# Sequence variants of a minibinder against a DUF559 domain-containing protein

The target was a DUF559 domain-containing protein from Rothia aerolata.

Target sequence: MSAKAESPGESLTRAVLINMGVKFIEQYPVYVGYRGYRVDFYLPDYNIIIEFDGDIKYSQFGNQTDVEQNERYREKVLQNAGFLVYRTSWNKVLFSPAQVEAEIWNLIKNAPRRMG

Starting binder sequence: LDEKIKLALESASPKRSRRDLLKDLAFAQIVREETAKFKKKYGDNASEEAKKALYDKIMKKIEAVYKAIQ

Here is the predicted structure of the unmutated complex.
């Protein structure tokens, strides 16, 4: 599967990771049973998945519940598989980018160390 | 910063050029500048319409910079 055009939100999320100086893998495939997921960013040193939620809530027409249920299910599946999952959003990257970095650092501090 | 770019290039998948990563940092700088002005003007009390306008303004600046460096 080739890389496709990405949103500026994913670019902004990548910039946070670059500034943090952490290793990350983009568009990382994760398989849980026969379910395949492609996550936006994976931090292999910490087993952390970082996702950008591109849902633009400012103009959404009342389908909020279905989108949130799918996101909660995906997150639960990945967490049950042993990943720490952090989700960013347009609101976070536009209005609270320093908080995004701080929250990811907090997950890193609390992550179990990987044995090499 | 140069060492952070090197690390990102070493671990990126799919592969990204140095130019691609510098583009990402330039976009982040645009966001920092525009949101700083926005927070100075509105504090934490901006309406949803003001936030949408900020989003649209940032996207236009990002698109213009992206096209200029292609």
């Amino acid at each position: 599967m080739s890389a496709k055009a990405e949103s500026p939100g994913e670019s902004l999320t990548r910039a946070v990771l670059i500034n943090m100086g952490v290793k990350f893998i983009e568009q990382y495939p994760v398989y849980v049973g026969y379910r395949g997921y492609r996550v936006d960013f994976y931090l292999p040193d910490y087993n952390i998945i970082i996702e950008f939620d591109g849902d633009i809530k400012y103009s959404q027409f009342g389908n909020q519940t279905d989108v949130e249920q799918n996101e909660r299910y995906r997150e639960k599946v990945l967490q049950n598989a042993g990943f720490l999952v952090y989700r960013t959003s347009w609101n976070k990257v536009l209005f609270s980018p320093a908080q995004v970095e701080a929250e990811i650092w907090n997950l890193i501090k609390n992550a179990p160390r990987r044995m090499g | 910063l140069d060492e952070k770019i090197k690390l990102a290039l070493e671990s990126a998948s799919p592969k990204r050029s140095r130019r691609d990563l510098l583009k990402d940092l330039a976009f982040a700088q645009i966001v920092r500048e525009e949101t700083a002005k926005f927070k100075k003007k509105y504090g934490d009390n901006a309406s949803e319409e003001a936030k949408k306008a900020l989003y649209d303004k940032i996207m236009k600046k990002i698109e213009a910079v992206y096209k200029a460096i292609q």

All structures and effects on binding described here were computed, and none was measured experimentally.

## 1. L54→F/I69→F

With L54→F/I69→F, both in binder helix 3, predicted affinity rose. Binder F54 lay against target F95 as leucine had, while binder F69, like isoleucine, made no lasting contact. Binder F27 also gained contact with target P8 and L12. Aromatic pairing at position 54 may have helped, although the swaps were not tested separately. This design became the parent, the basis for further swaps.

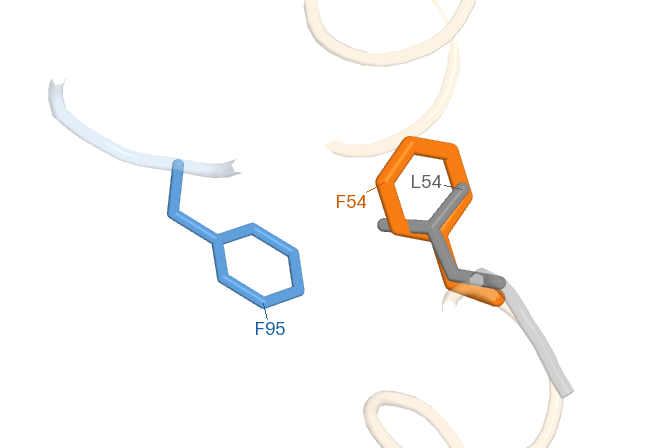
L54→F beside target F95, with the old side chain in gray, the new one in orange and the target in blue. The close-ups each come from a single predicted structure, whose polar contacts are dashed; only those that persist from model to model count as bonds in the text.

## 2. L7→D/R16→L

Predicted affinity fell sharply for L7→D/R16→L, and the binder could not be placed reliably. In the parent, helix 1 residue L7 rested on target G21, V22 and K23, and loop residue R16 formed a salt bridge with target E26. Putting a charge at a packing site and removing an ion pair could each have been costly.

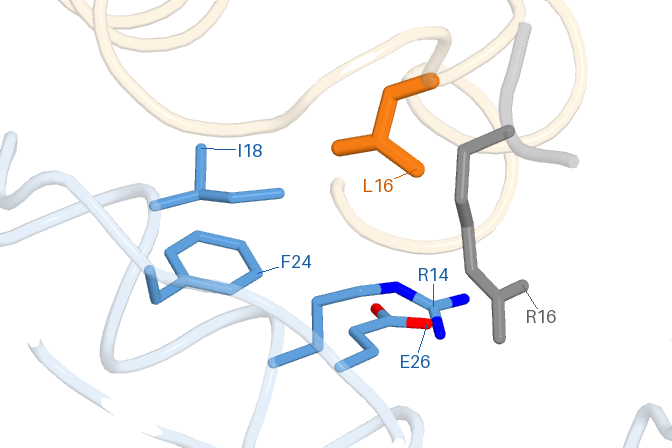
R16→L with target R14, I18, F24 and E26.

## 3. R16→Y

R16→Y alone caused a large fall in predicted affinity. No dependable binding arrangement emerged. Tyrosine cannot reproduce arginine's salt bridge with target E26, suggesting that this attraction mattered despite the nearby positive charge of target R14.

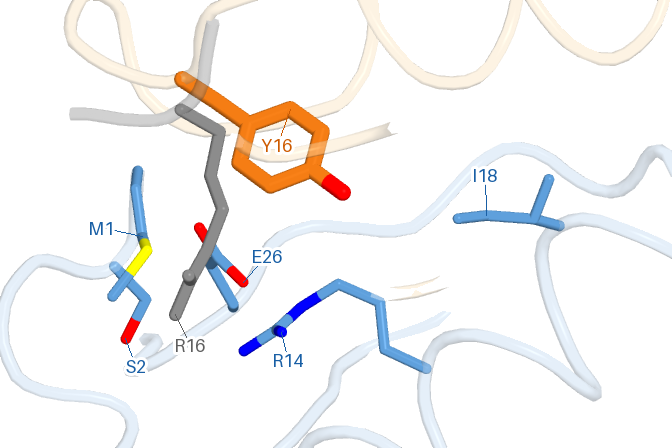
R16→Y with target R14, I18 and E26.

## 4. K4→H/R16→K/A28→L

For K4→H/R16→K/A28→L, predicted affinity fell. Binder H4 hydrogen-bonded to the backbone of target I18 and N19, and binder L28 packed against target L12, A15 and V16, a patch alanine had scarcely reached. However, binder K16 lost the salt bridge to target E26 while staying near target R14, and binder S11 lost its hydrogen bond to the target F24 backbone. These polar losses may have outweighed the added packing.

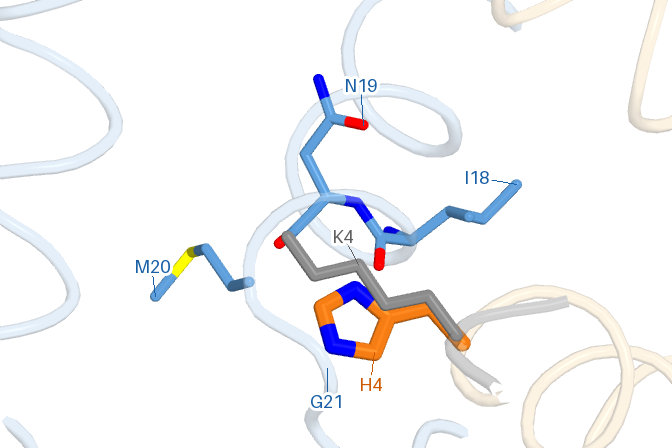
K4→H with target I18, N19, M20 and G21.

## 5. A8→G/I62→T

A8→G/I62→T lowered predicted affinity. In the parent, A8 of helix 1 sat against target F24, and I62 of helix 3 against target P8. The smaller replacements only grazed these sites, and binder K4 lost its hold on target I18 and N19. Reduced nonpolar packing was a likely cause, and glycine may also have loosened the helix.

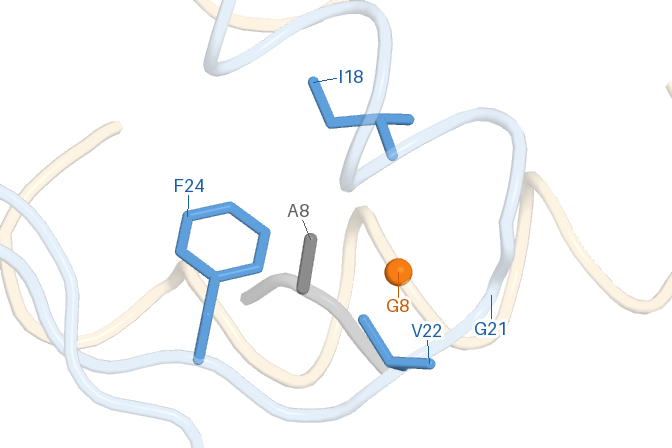
A8→G with target I18, G21, V22 and F24.

## 6. I5→M/L25→H/Y55→L

After I5→M/L25→H/Y55→L, predicted affinity fell steeply, leaving no trustworthy model of the complex. Binder I5 had been peripheral, whereas binder L25 had covered target A15 and I18, and binder Y55 had met target W90 and L94. A polar histidine or a smaller leucine might have suited these hydrophobic patches poorly, but no swap could be singled out.

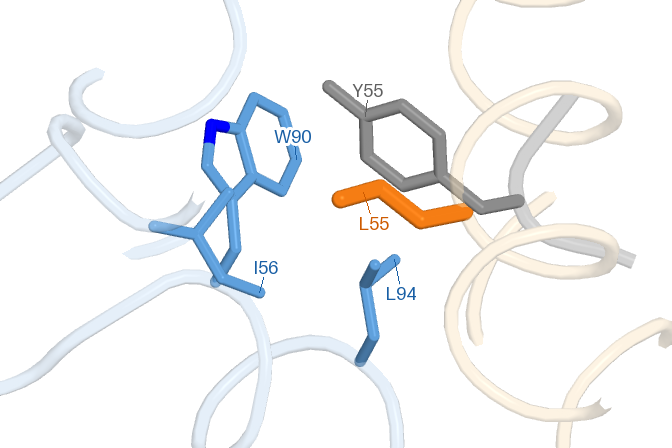
Y55→L with target I56, W90 and L94.

## 7. K4→W/Y55→V/E63→W

The K4→W/Y55→V/E63→W design fell far below the parent in predicted affinity, and its position on the target was uncertain. Binder K4 had lain along target I18 and N19 and bonded to the latter's backbone, while binder E63 had no stable partner. Tryptophan may have been too bulky at position 4, or valine too short to replace tyrosine against target W90 and L94.

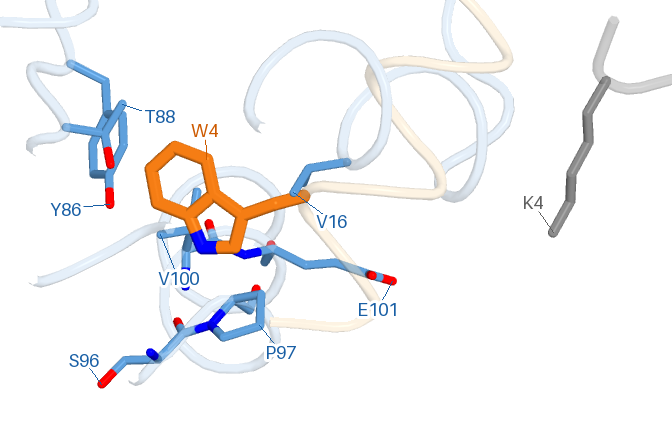
K4→W, with the variant superimposed on the parent's pose, and target V16, Y86, T88, S96, P97, V100 and E101.

## 8. F27→T/T35→N/Y55→F

Predicted affinity was essentially unchanged by F27→T/T35→N/Y55→F. In binder helix 2, T27 kept contact with target L12 but not target P8 or S11, while N35 added a hydrogen bond to the target F95 backbone. Binder F55 met target W90 and L94 as tyrosine had, and binder S11 lost its bond to target F24. Gains and losses may have cancelled, and the parent was retained.

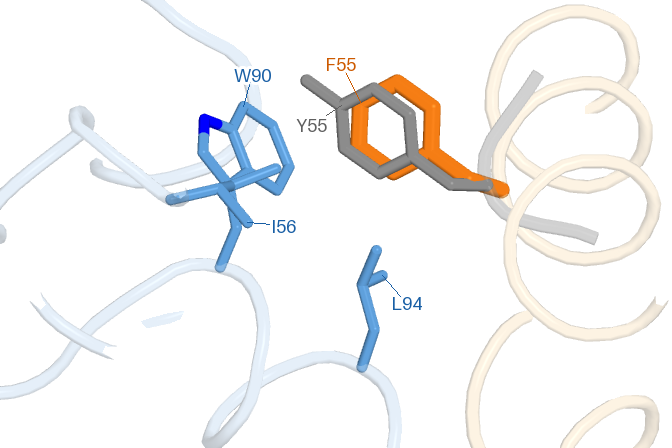
Y55→F with target I56, W90 and L94.

## 9. F27→N/T35→R/Y55→F

Predicted affinity rose with F27→N/T35→R/Y55→F. Binder N27 exchanged phenylalanine's packing for a hydrogen bond to target S11. Binder R35 kept threonine's bond to the target L94 backbone and its contact with target F95, and also reached target P97. Binder F55 stayed against target W90 and L94. Because design 8 shared Y55→F, the advantage over it pointed to N27, R35 or both. All three swaps were carried forward.

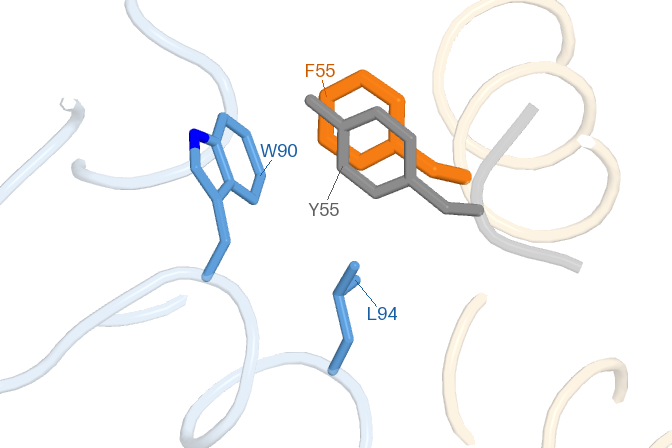
Y55→F with target W90 and L94.

## 10. F54→I

With F54→I, predicted affinity fell. The parent's F54 touched both target L94 and F95, whereas isoleucine reached only F95. New contact between binder I58 and target L94 apparently did not compensate. Together with design 1, this suggested that an aromatic ring filled the site better than a branched aliphatic side chain.

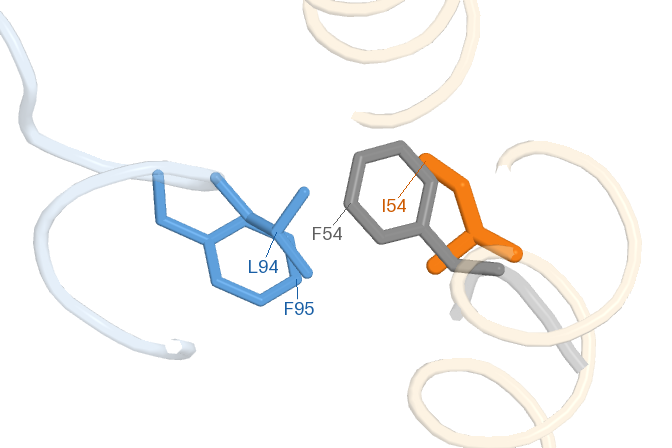
F54→I with target L94 and F95.

## 11. S11→A/N27→E/F55→Y

S11→A/N27→E/F55→Y brought a large fall in predicted affinity. Binder A11 lacked the hydroxyl to bond with the target F24 backbone, and binder positions 27 and 24 both lost their hydrogen bonds to target S11. Binder Y55 preserved the packing against target W90 and L94, so the disrupted polar contacts seemed the likelier cause.

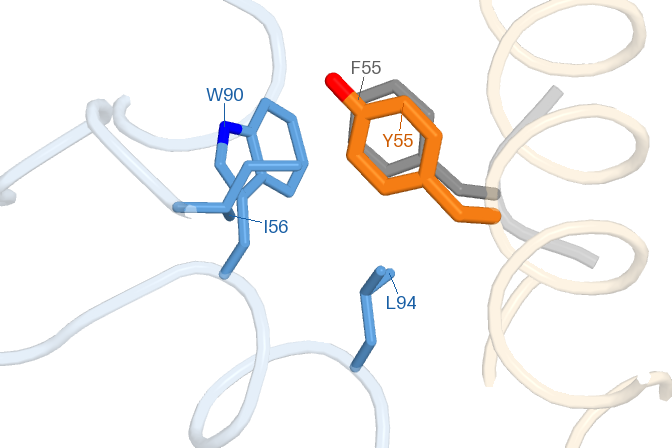
F55→Y with target I56, W90 and L94.

## 12. K23→E

K23→E, in binder helix 2, raised predicted affinity. Neither side chain consistently touched the target, so direct contacts did not explain the result. Elsewhere, binder Y66 gained contact with target K4, and binder D24 was no longer near the like-charged target E6. A better overall charge match or a small repositioning was possible. This design became the parent.

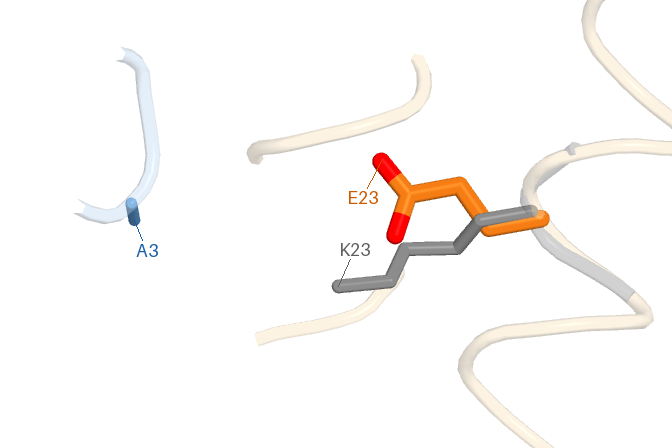
K23→E with target A3.

## 13. I5→V/D24→I

For I5→V/D24→I, predicted affinity fell sharply. Binder D24 had formed a hydrogen bond with target S11 and a salt bridge with target R14. Isoleucine lay against both, and against target A15, but could supply neither polar interaction. Binder L7, A8 and R16 also lost some packing. Since binder I5 had only brushed target I18, losing the aspartate was the more plausible cause, though it was not isolated.

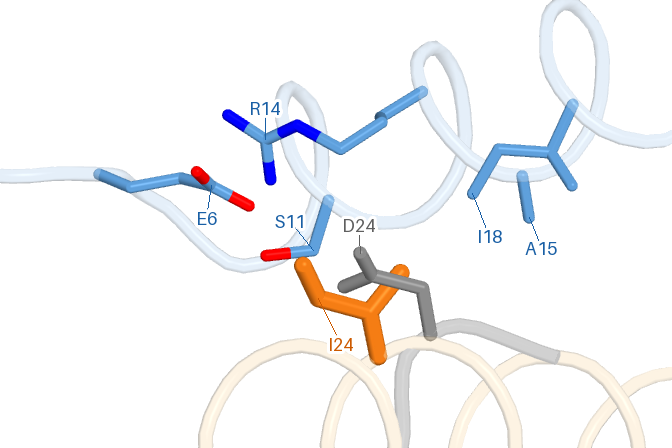
D24→I with target E6, S11, R14, A15 and I18.

## 14. S11→I/D24→Y

S11→I/D24→Y sent predicted affinity far below the parent's, with no reliable bound structure. The swaps removed both the hydroxyl that bonded to the target F24 backbone and the carboxylate that engaged target S11 and R14. As in design 13, larger, uncharged side chains appeared to be poor substitutes for specific polar pairing.

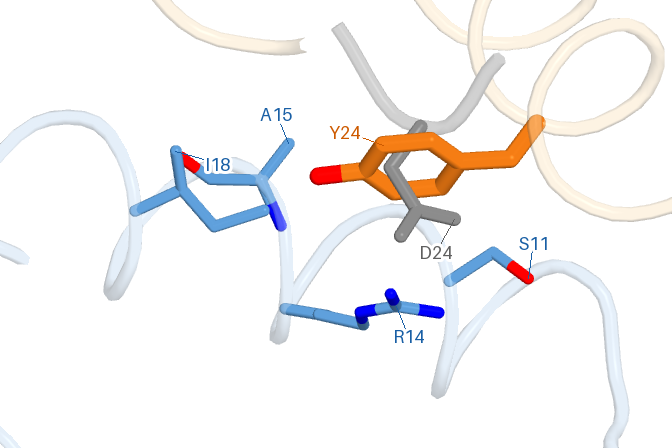
D24→Y with target S11, R14, A15 and I18.

## 15. R35→H/F54→Y

With R35→H/F54→Y, predicted affinity held roughly level. Binder H35 still lay against target F95 and P97, with its backbone partner shifting from target L94 to F95. Binder Y54 kept the aromatic packing and bonded to the target L94 backbone, while binder S11 lost its bond to target F24. The exchanges seemed to balance, and neither swap was kept.

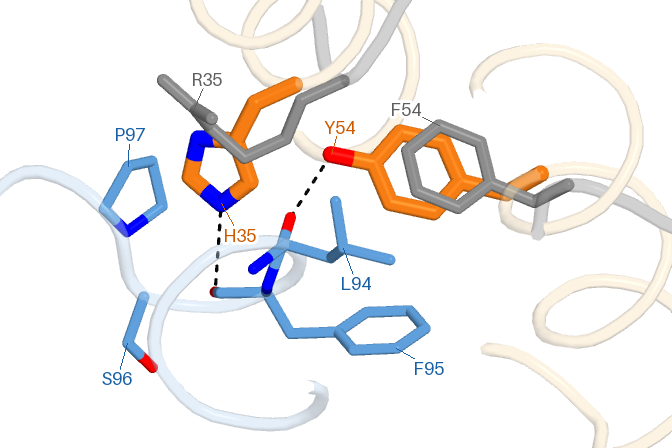
R35→H/F54→Y with target L94, F95, S96 and P97.

## 16. E48→D

E48→D left predicted affinity about the same. Binder E48, in helix 3, had only marginal contact with target Y58, and the shorter aspartate had none that persisted. With the charge preserved, there was probably little to lose. The parent was retained.

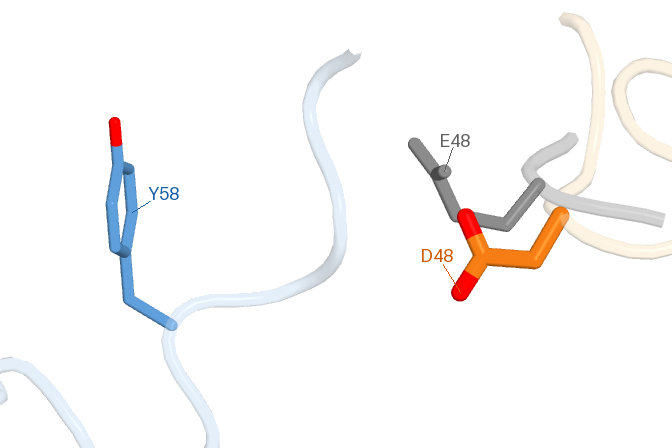
E48→D with target Y58.

## 17. A12→S

Predicted affinity hardly moved with A12→S. This binder loop alanine had only skimmed target F24 and E26, and serine found no regular partner, consistent with a peripheral position. The swap was not adopted.

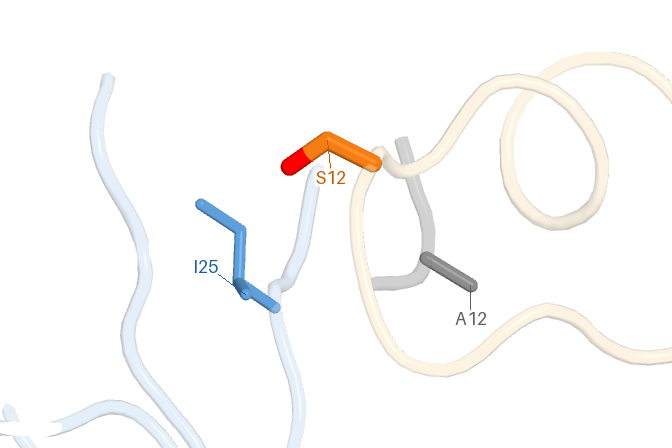
A12→S, with the parent superimposed on the variant's pose, and target I25.

## Final design and interface preferences

Design 12 was the best overall, with predicted affinity far above that of the starting binder. It carried K23→E/F27→N/T35→R/L54→F/Y55→F/I69→F.

Final binder sequence: LDEKIKLALESASPKRSRRDLLEDLANAQIVREERAKFKKKYGDNASEEAKKAFFDKIMKKIEAVYKAFQ

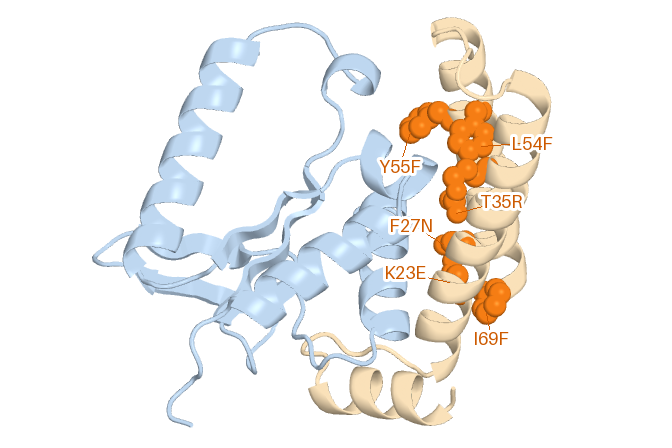
The final complex, with the target in pale blue, the binder in pale orange and side chains differing from the start as orange spheres.

The predictions favored a polar center, with binder R16 paired to target E26, binder D24 engaging target S11 and R14, and binder N27 bonding to target S11. They also favored glutamate over lysine at binder position 23, for reasons that remained unclear.

At the hydrophobic patch of target W90, L94 and F95, the predictions favored aromatic rings at binder positions 54 and 55. Every side chain tried at binder position 35 hydrogen-bonded to the target backbone there, and arginine and histidine also reached target P97. Elsewhere, the best design kept nonpolar binder L7, A8, L25 and I62 against the target, while binder K4 and S11 bonded to its backbone.

Changes to avoid, according to the predictions, were replacing binder R16 or D24, making positions 54 or 55 aliphatic, and putting smaller or polar residues at the nonpolar packing sites. Of these, only R16→Y and F54→I were tested alone, and the rest were inferred from combined swaps.